The target was the monooxygenase YcnE from Pseudomonadota, possibly a single domain of it: MATHMKTTALLKARPGKEGELIALLRSLASNSRSEPGNLRWDLWQDQHDETTFIIDELYSDIDSVQAHRATPHFRNYTSRINELATRTAVTSRPLDVVS

The starting binder was a nanobody (VHH) of 126 residues: EVQLVESGGGVVQPGGSLRLSCAASGFTSSLGAMYWYRQAAGIERELIASITSGGLPWYVDSVKGRFTISRDNSENTMYLQMNSLRAEDTGLYYCAKLPEGAYLDDDDDFELFAVWGQGTLVTVSS

Computed backbone of the complex, before any changes:
Amino acid sequence: MATHMKTTALLKARPGKEGELIALLRSLASNSRSEPGNLRWDLWQDQHDETTFIIDELYSDIDSVQAHRATPHFRNYTSRINELATRTAVTSRPLDVVS
Amino acid sequence: EVQLVESGGGVVQPGGSLRLSCAASGFTSSLGAMYWYRQAAGIERELIASITSGGLPWYVDSVKGRFTISRDNSENTMYLQMNSLRAEDTGLYYCAKLPEGAYLDDDDDFELFAVWGQGTLVTVSS
């Protein structure tokens, strides 16, 4: 039995970088969804602020999260993200989750 | 202290196969996830496959369908079955794992924290 792990990221695009940010995030999405340990990777945009985004990620276990962070697509993302956005990310274990 | 020893490298013709092994020792609890990297001459090491402690594999696109990663937890050994080998597969192959209890943040560099084997040379030549 594996403990699912969730990553939630909040991103705010820097001025004028929204298009580049969305392109980077879409590339990360398609590559991340192809990982066997990835159960969900969803990109959400703030209802009012078109420069604010939420990434909703779910992984089958902590090893899958660490494997994700070692991939070339994640390394490319982290190498470019700070130029495009401010970012806060949290990886969480279930505390009280309905499944 | 954790040690990783690769074996199984050699010279093979294009289209051939090799099976690499990575034996792990010196850990105190469980082995955790393990990783195969390769390094061609003049190029940075690249992650090519990983396997979780539960056996869930991942592959980079360039080897998908040709390479199979597996593990035998009773022998504390990880394997890489390499089929349909090509000249561009030539390089040093390393196994790696994170130290016990390590948890990398998004900004941490895996290669700096990882425990590495010595590498095994694979040469694909006609």

The site lay along a largely helical stretch of the target from D63 to R75, together with loop residues E35 and P36 and strand residue R87. From the binder, A33, T52 and S53 met target D63, while Y35, L47 and F110 gathered around target A70. Binder W58 lay against target E35, P36, T71 and P72, and CDR3 reached target Q66, R69, R75 and R87.

All structures and binding effects here came from computation, and none was measured. Residues are numbered sequentially along each chain, not by an antibody scheme. Every substitution was made in the binder, on the best design up to that point, called the parent.

## Trial 1: Y35S and S53Y

With Y35S in CDR1 and S53Y in CDR2, the variant was predicted to bind more weakly than the parent. Serine at 35 lost the ring's contact with target A70. Tyrosine at 53 kept the backbone hydrogen bond to target D63 but lost the side-chain one. Either loss could have been responsible, and neither substitution was kept.

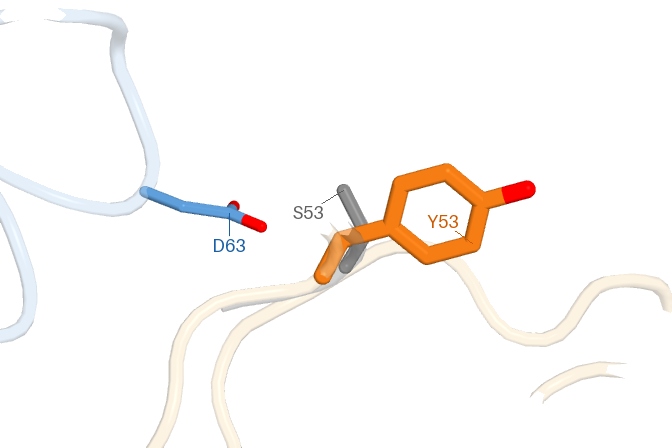
S53Y beside target D63, with the old side chain in gray, the new one in orange and the target in blue. Dashes in these pictures mark polar contacts in a single prediction; the text counts only contacts that most of the models share.

## Trial 2: L56Y and L98V

L56Y in CDR2 and L98V in CDR3 left predicted binding about the same. The larger tyrosine settled against target P36, G37 and S60, which leucine had only grazed, while the shorter valine drew back from target Q66. A gain and a loss may have cancelled, or both may have mattered little. The parent was retained.

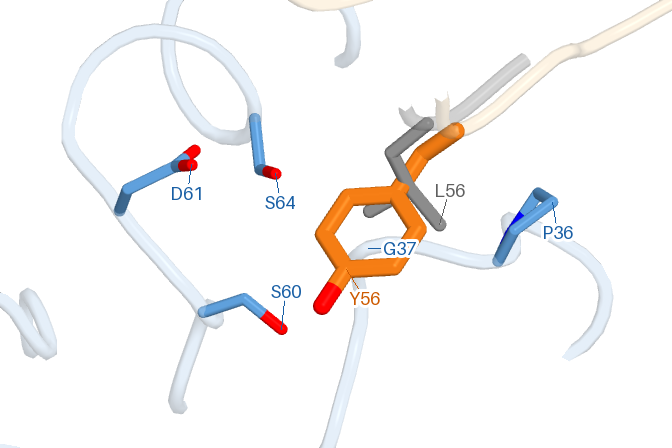
L56Y with target P36, G37, S60, D61 and S64.

## Trial 3: D106Y

D106Y in CDR3 made no appreciable difference to predicted binding and was not kept. Aspartate had touched target R69 and F74 and formed a salt bridge with target R87. Tyrosine instead rested on target R87 and A89, and binder E111 gained a salt bridge to target R75. The new contacts may have compensated for the lost charge pair.

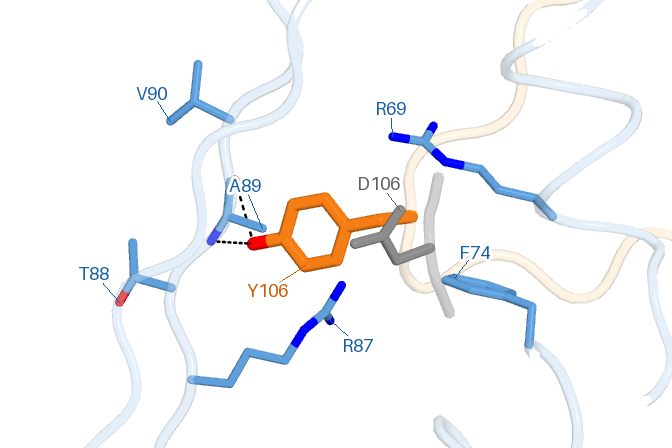
D106Y with target R69, F74, R87 and A89.

## Trial 4: S50L

The CDR2 variant S50L was predicted to bind more tightly and became the parent. Serine had scarcely reached target A67, whereas leucine packed against it. Covering that methyl group with a nonpolar side chain plausibly helped in this background. There was also a trade: binder T52 gained contact with target P36, but binder A33 and T52 lost their packing on target D63, and binder S53 lost its backbone hydrogen bond there.

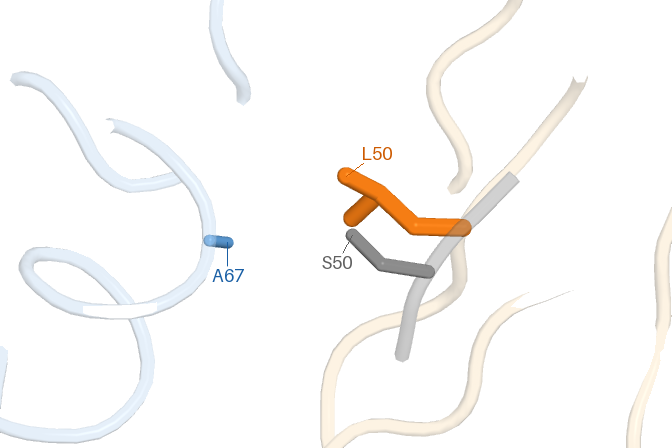
S50L beside target A67.

## Trial 5: L50S and F110L

Combining the reversion L50S with F110L in CDR3 weakened predicted binding, so the parent stood. The contacts around target D63 returned, but serine lost close contact with target A67, and leucine only brushed target A70, where phenylalanine had rested. Undoing the previous gain could account for the result, leaving the effect of F110L unclear.

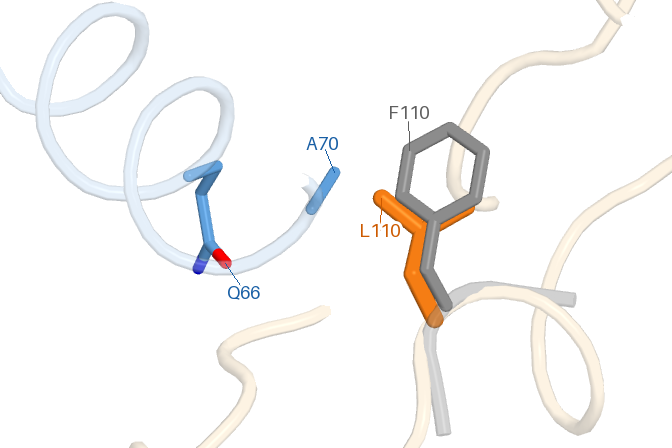
F110L with target Q66 and A70.

## Trial 6: Y35W and L104Q

Y35W in CDR1 with L104Q in CDR3 gave a variant predicted to bind far more weakly, and it was dropped. In the parent, Y35 lay against target A67, while L104 touched target Q66 and made a backbone hydrogen bond to target R69. The variant could not be placed reliably on the target, so its contacts were unknown. Crowding by tryptophan and the loss of leucine's nonpolar surface were both possible causes.

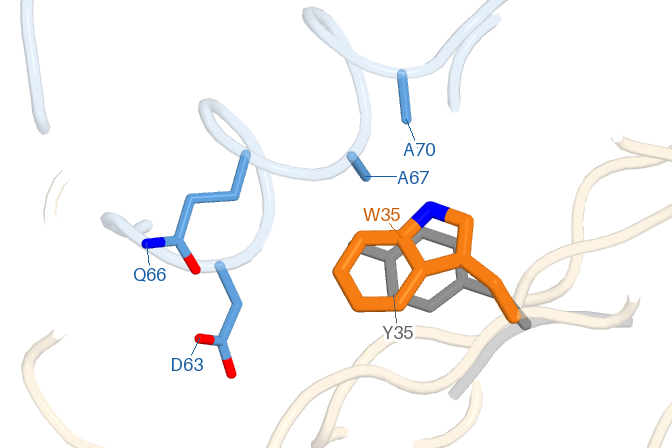
Y35W with target D63, Q66, A67 and A70.

## Trial 7: W58S and F110L

After W58S in CDR2 and F110L in CDR3, predicted binding was much weaker, and the parent stayed. The tryptophan had spanned target P36, T71, P72 and H73, and the phenylalanine had covered target A70. No dependable model of the new complex emerged. Proline rings pack well on aromatic faces, which serine lacks, so W58S was a reasonable suspect, though it was not tested alone.

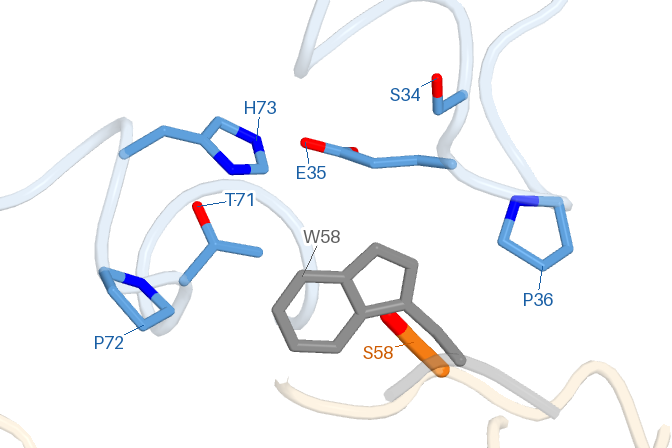
W58S with target E35, P36, T71, P72 and H73.

## Trial 8: Y35N and P57G

The variant carrying Y35N in CDR1 and P57G in CDR2 was predicted to bind much more weakly and was set aside. Asparagine gave up the tyrosine's packing on target A67 and only skimmed target A70. Position 57 remained at the fringe of target P36, although glycine may have loosened the backbone beside binder W58. A new salt bridge from binder D107 to target R87 apparently did not compensate.

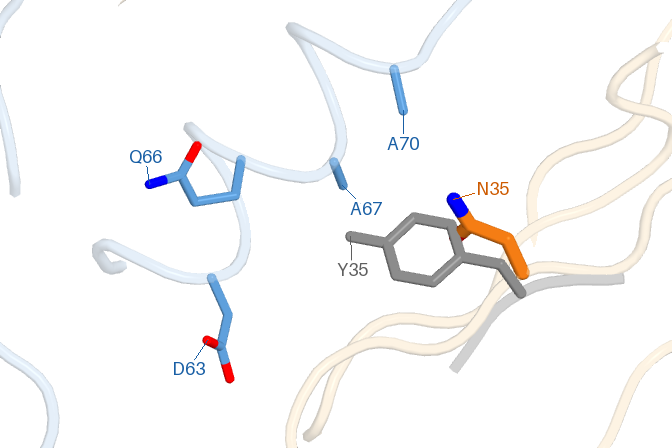
Y35N with target D63, Q66, A67 and A70.

## Trial 9: A33V and F113L

With A33V in CDR1 and F113L in CDR3, the design was predicted to bind more tightly, and both were carried forward. Valine pressed against target D63, which alanine had hardly reached. Binder T52 also packed there again and binder S53 gained hydrogen bonds to it, although some packing on target P36, Q66 and A67 was lost. Neither residue at 113 had lasting contact with the target. The contacts pointed to valine, but an indirect effect of F113L could not be excluded.

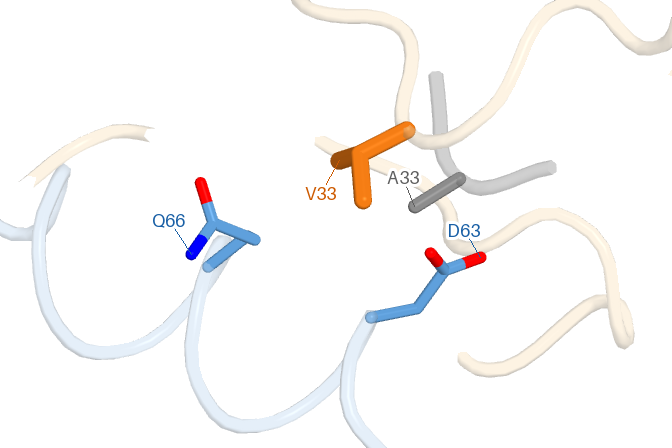
A33V with target D63 and Q66.

## Trial 10: V33A and W58N

The reversion V33A together with W58N in CDR2 sharply weakened predicted binding, and neither was kept. Alanine still packed on target D63 in this model. Asparagine, however, held only target P36, giving up the tryptophan's contacts with target E35, T71, P72 and H73. Losing the broad ring seemed the larger cost, though the reversion may have added to it.

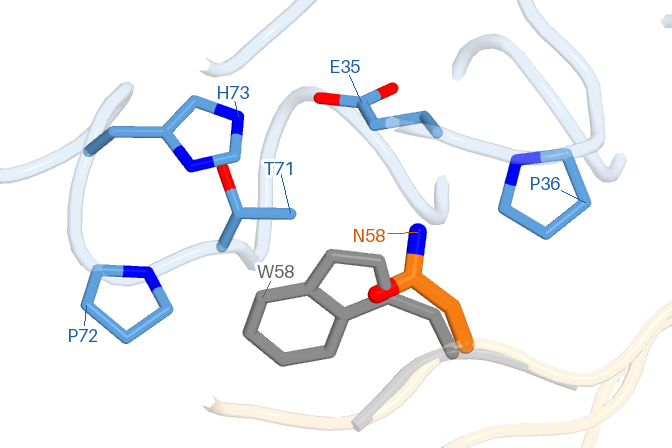
W58N with target E35, P36, T71, P72 and H73.

## Trial 11: L50S and P57S

L50S and P57S, both in CDR2, produced a variant predicted to bind more tightly, which became the parent. Serine at 50 gave up leucine's packing on target A67, and serine at 57, like proline, only grazed target P36. These contacts did not explain the gain. The leucine that had helped in trial 4 proved dispensable in a binder carrying V33, S57 and L113.

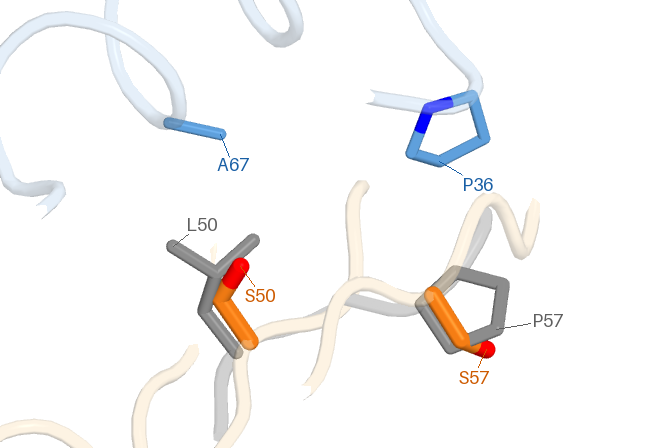
L50S and P57S with target P36 and A67.

## Trial 12: T52Y and W58S

The CDR2 pair T52Y and W58S made predicted binding far weaker, leaving the parent in place. Tyrosine traded the threonine's contact with target D63 for target P36, S64 and A67, while serine kept only target P36 from the tryptophan's patch. Binder Y35 and L47 came off target A70, and binder S53 lost its backbone hydrogen bond to target D63. New contacts at target Q66 and A67 suggested a shifted interface, to which either substitution could have contributed.

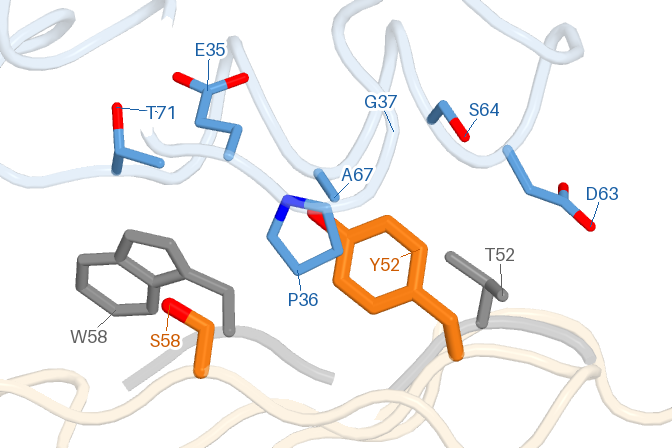
W58S and T52Y with target E35, P36, D63, S64, A67 and T71.

## Trial 13: S53K and D107E

With S53K in CDR2 and D107E in CDR3, the variant was predicted to bind about as tightly as the parent, which was retained. Lysine kept only the backbone hydrogen bond to target D63, and glutamate lost the aspartate's marginal contact with target R75. CDR3 also lost a salt bridge to target R69 and backbone hydrogen bonds to target R75. The serine's side-chain bond thus looked expendable, making Y35S the likelier cause of the decline in trial 1.

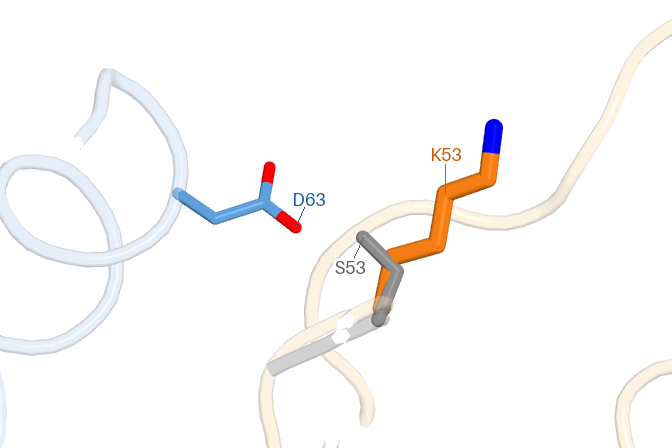
S53K beside target D63.

## Trial 14: L56R and W58N

The CDR2 variant with L56R and W58N was predicted to bind far more weakly and was discarded. Leucine had rested on target P36, and tryptophan on target E35, P36, T71, P72 and H73. The new binding geometry was too uncertain to assign contacts. Arginine may have suited this patch poorly, but the result matched the earlier removals of W58, whatever substitution accompanied them.

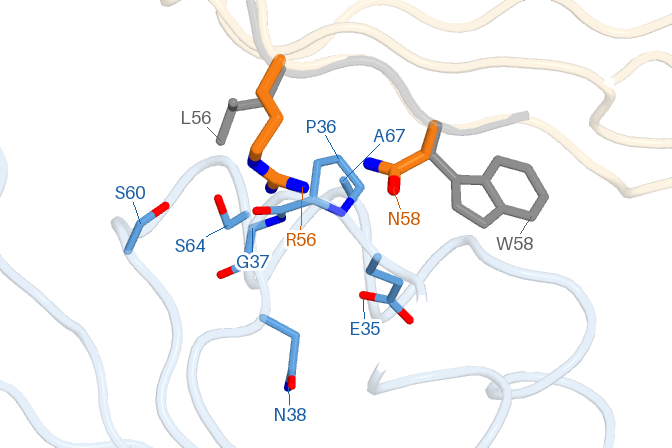
W58N and L56R, laid onto the parent's pose, with target E35, P36, G37, S60, S64 and A67.

## Trial 15: A102V

A102V in CDR3 left predicted binding essentially unchanged and was not adopted. Alanine had made no consistent contact, and valine just reached target Q66, probably burying too little surface to matter. The salt bridge from binder D105 to target R69 disappeared without evident cost.

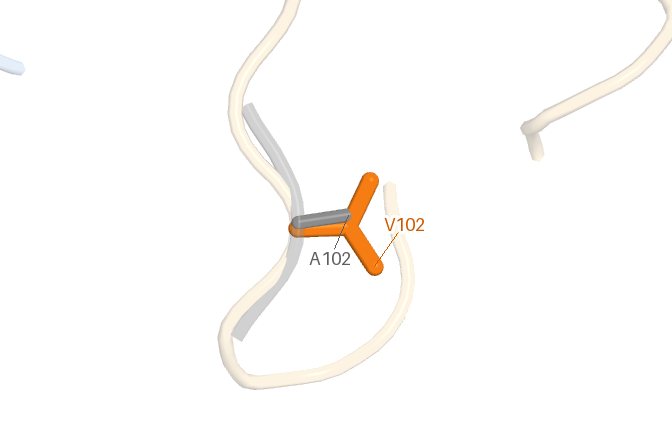
A102V, with no target residue near enough to be drawn.

## Trial 16: L31S

The CDR1 variant L31S was predicted to bind about as well as the parent, which stayed. Neither side chain engaged the target steadily, consistent with a position outside the interface. Elsewhere, binder V33 gained contact with target A67, and binder D105 again lost its salt bridge to target R69.

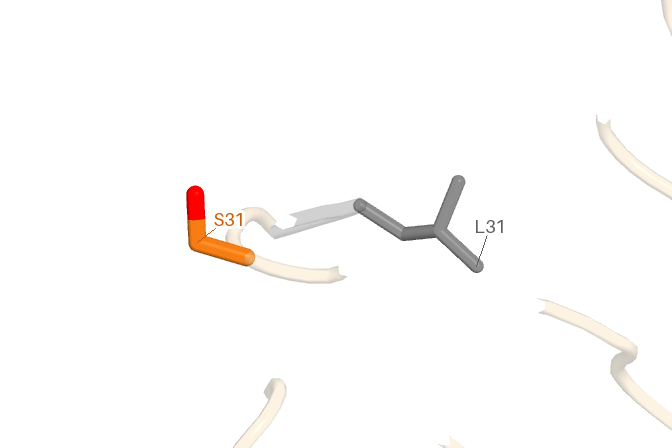
L31S, with no target residue close enough to be shown.

## The final design

The best design came from trial 11. It differed from the start by A33V, P57S and F113L, and was predicted to bind far more tightly.

Its sequence was: EVQLVESGGGVVQPGGSLRLSCAASGFTSSLGVMYWYRQAAGIERELIASITSGGLSWYVDSVKGRFTISRDNSENTMYLQMNSLRAEDTGLYYCAKLPEGAYLDDDDDFELLAVWGQGTLVTVSS

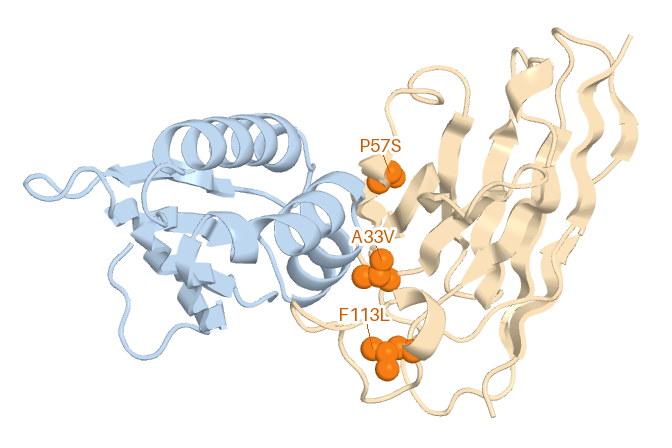
The whole final complex, with the target in pale blue, the binder in pale orange and the side chains that differ from the start as orange spheres.

## What the target wanted from a binder

The predictions most consistently favored two aromatic residues in the binder. In the confidently modelled final interface, W58 spread across target E35, P36, T71, P72 and H73, while Y35 packed on target A70 and hydrogen-bonded to the backbone of target Q66. Every variant with serine or asparagine at 58, or serine, asparagine or tryptophan at 35, was predicted to bind more weakly, although each carried a second substitution.

Around target D63, the favored binder had compact side chains: nonpolar V33, T52, and a residue at 53 offering a backbone hydrogen bond. Binder L47 and L104 supplied nonpolar cover for target A70. Acidic CDR3 residues complemented target R69, R75 and R87, though individual salt bridges appeared replaceable. Leucine at binder position 50 helped in one background, but the best design had serine at both 50 and 57.

Overall, the predictions favored keeping W58 and Y35 and fitting closely around target D63. They argued against small polar replacements for either ring or a bulkier ring at 35, and showed no net benefit from the variants with larger side chains at binder positions 56, 102 and 106.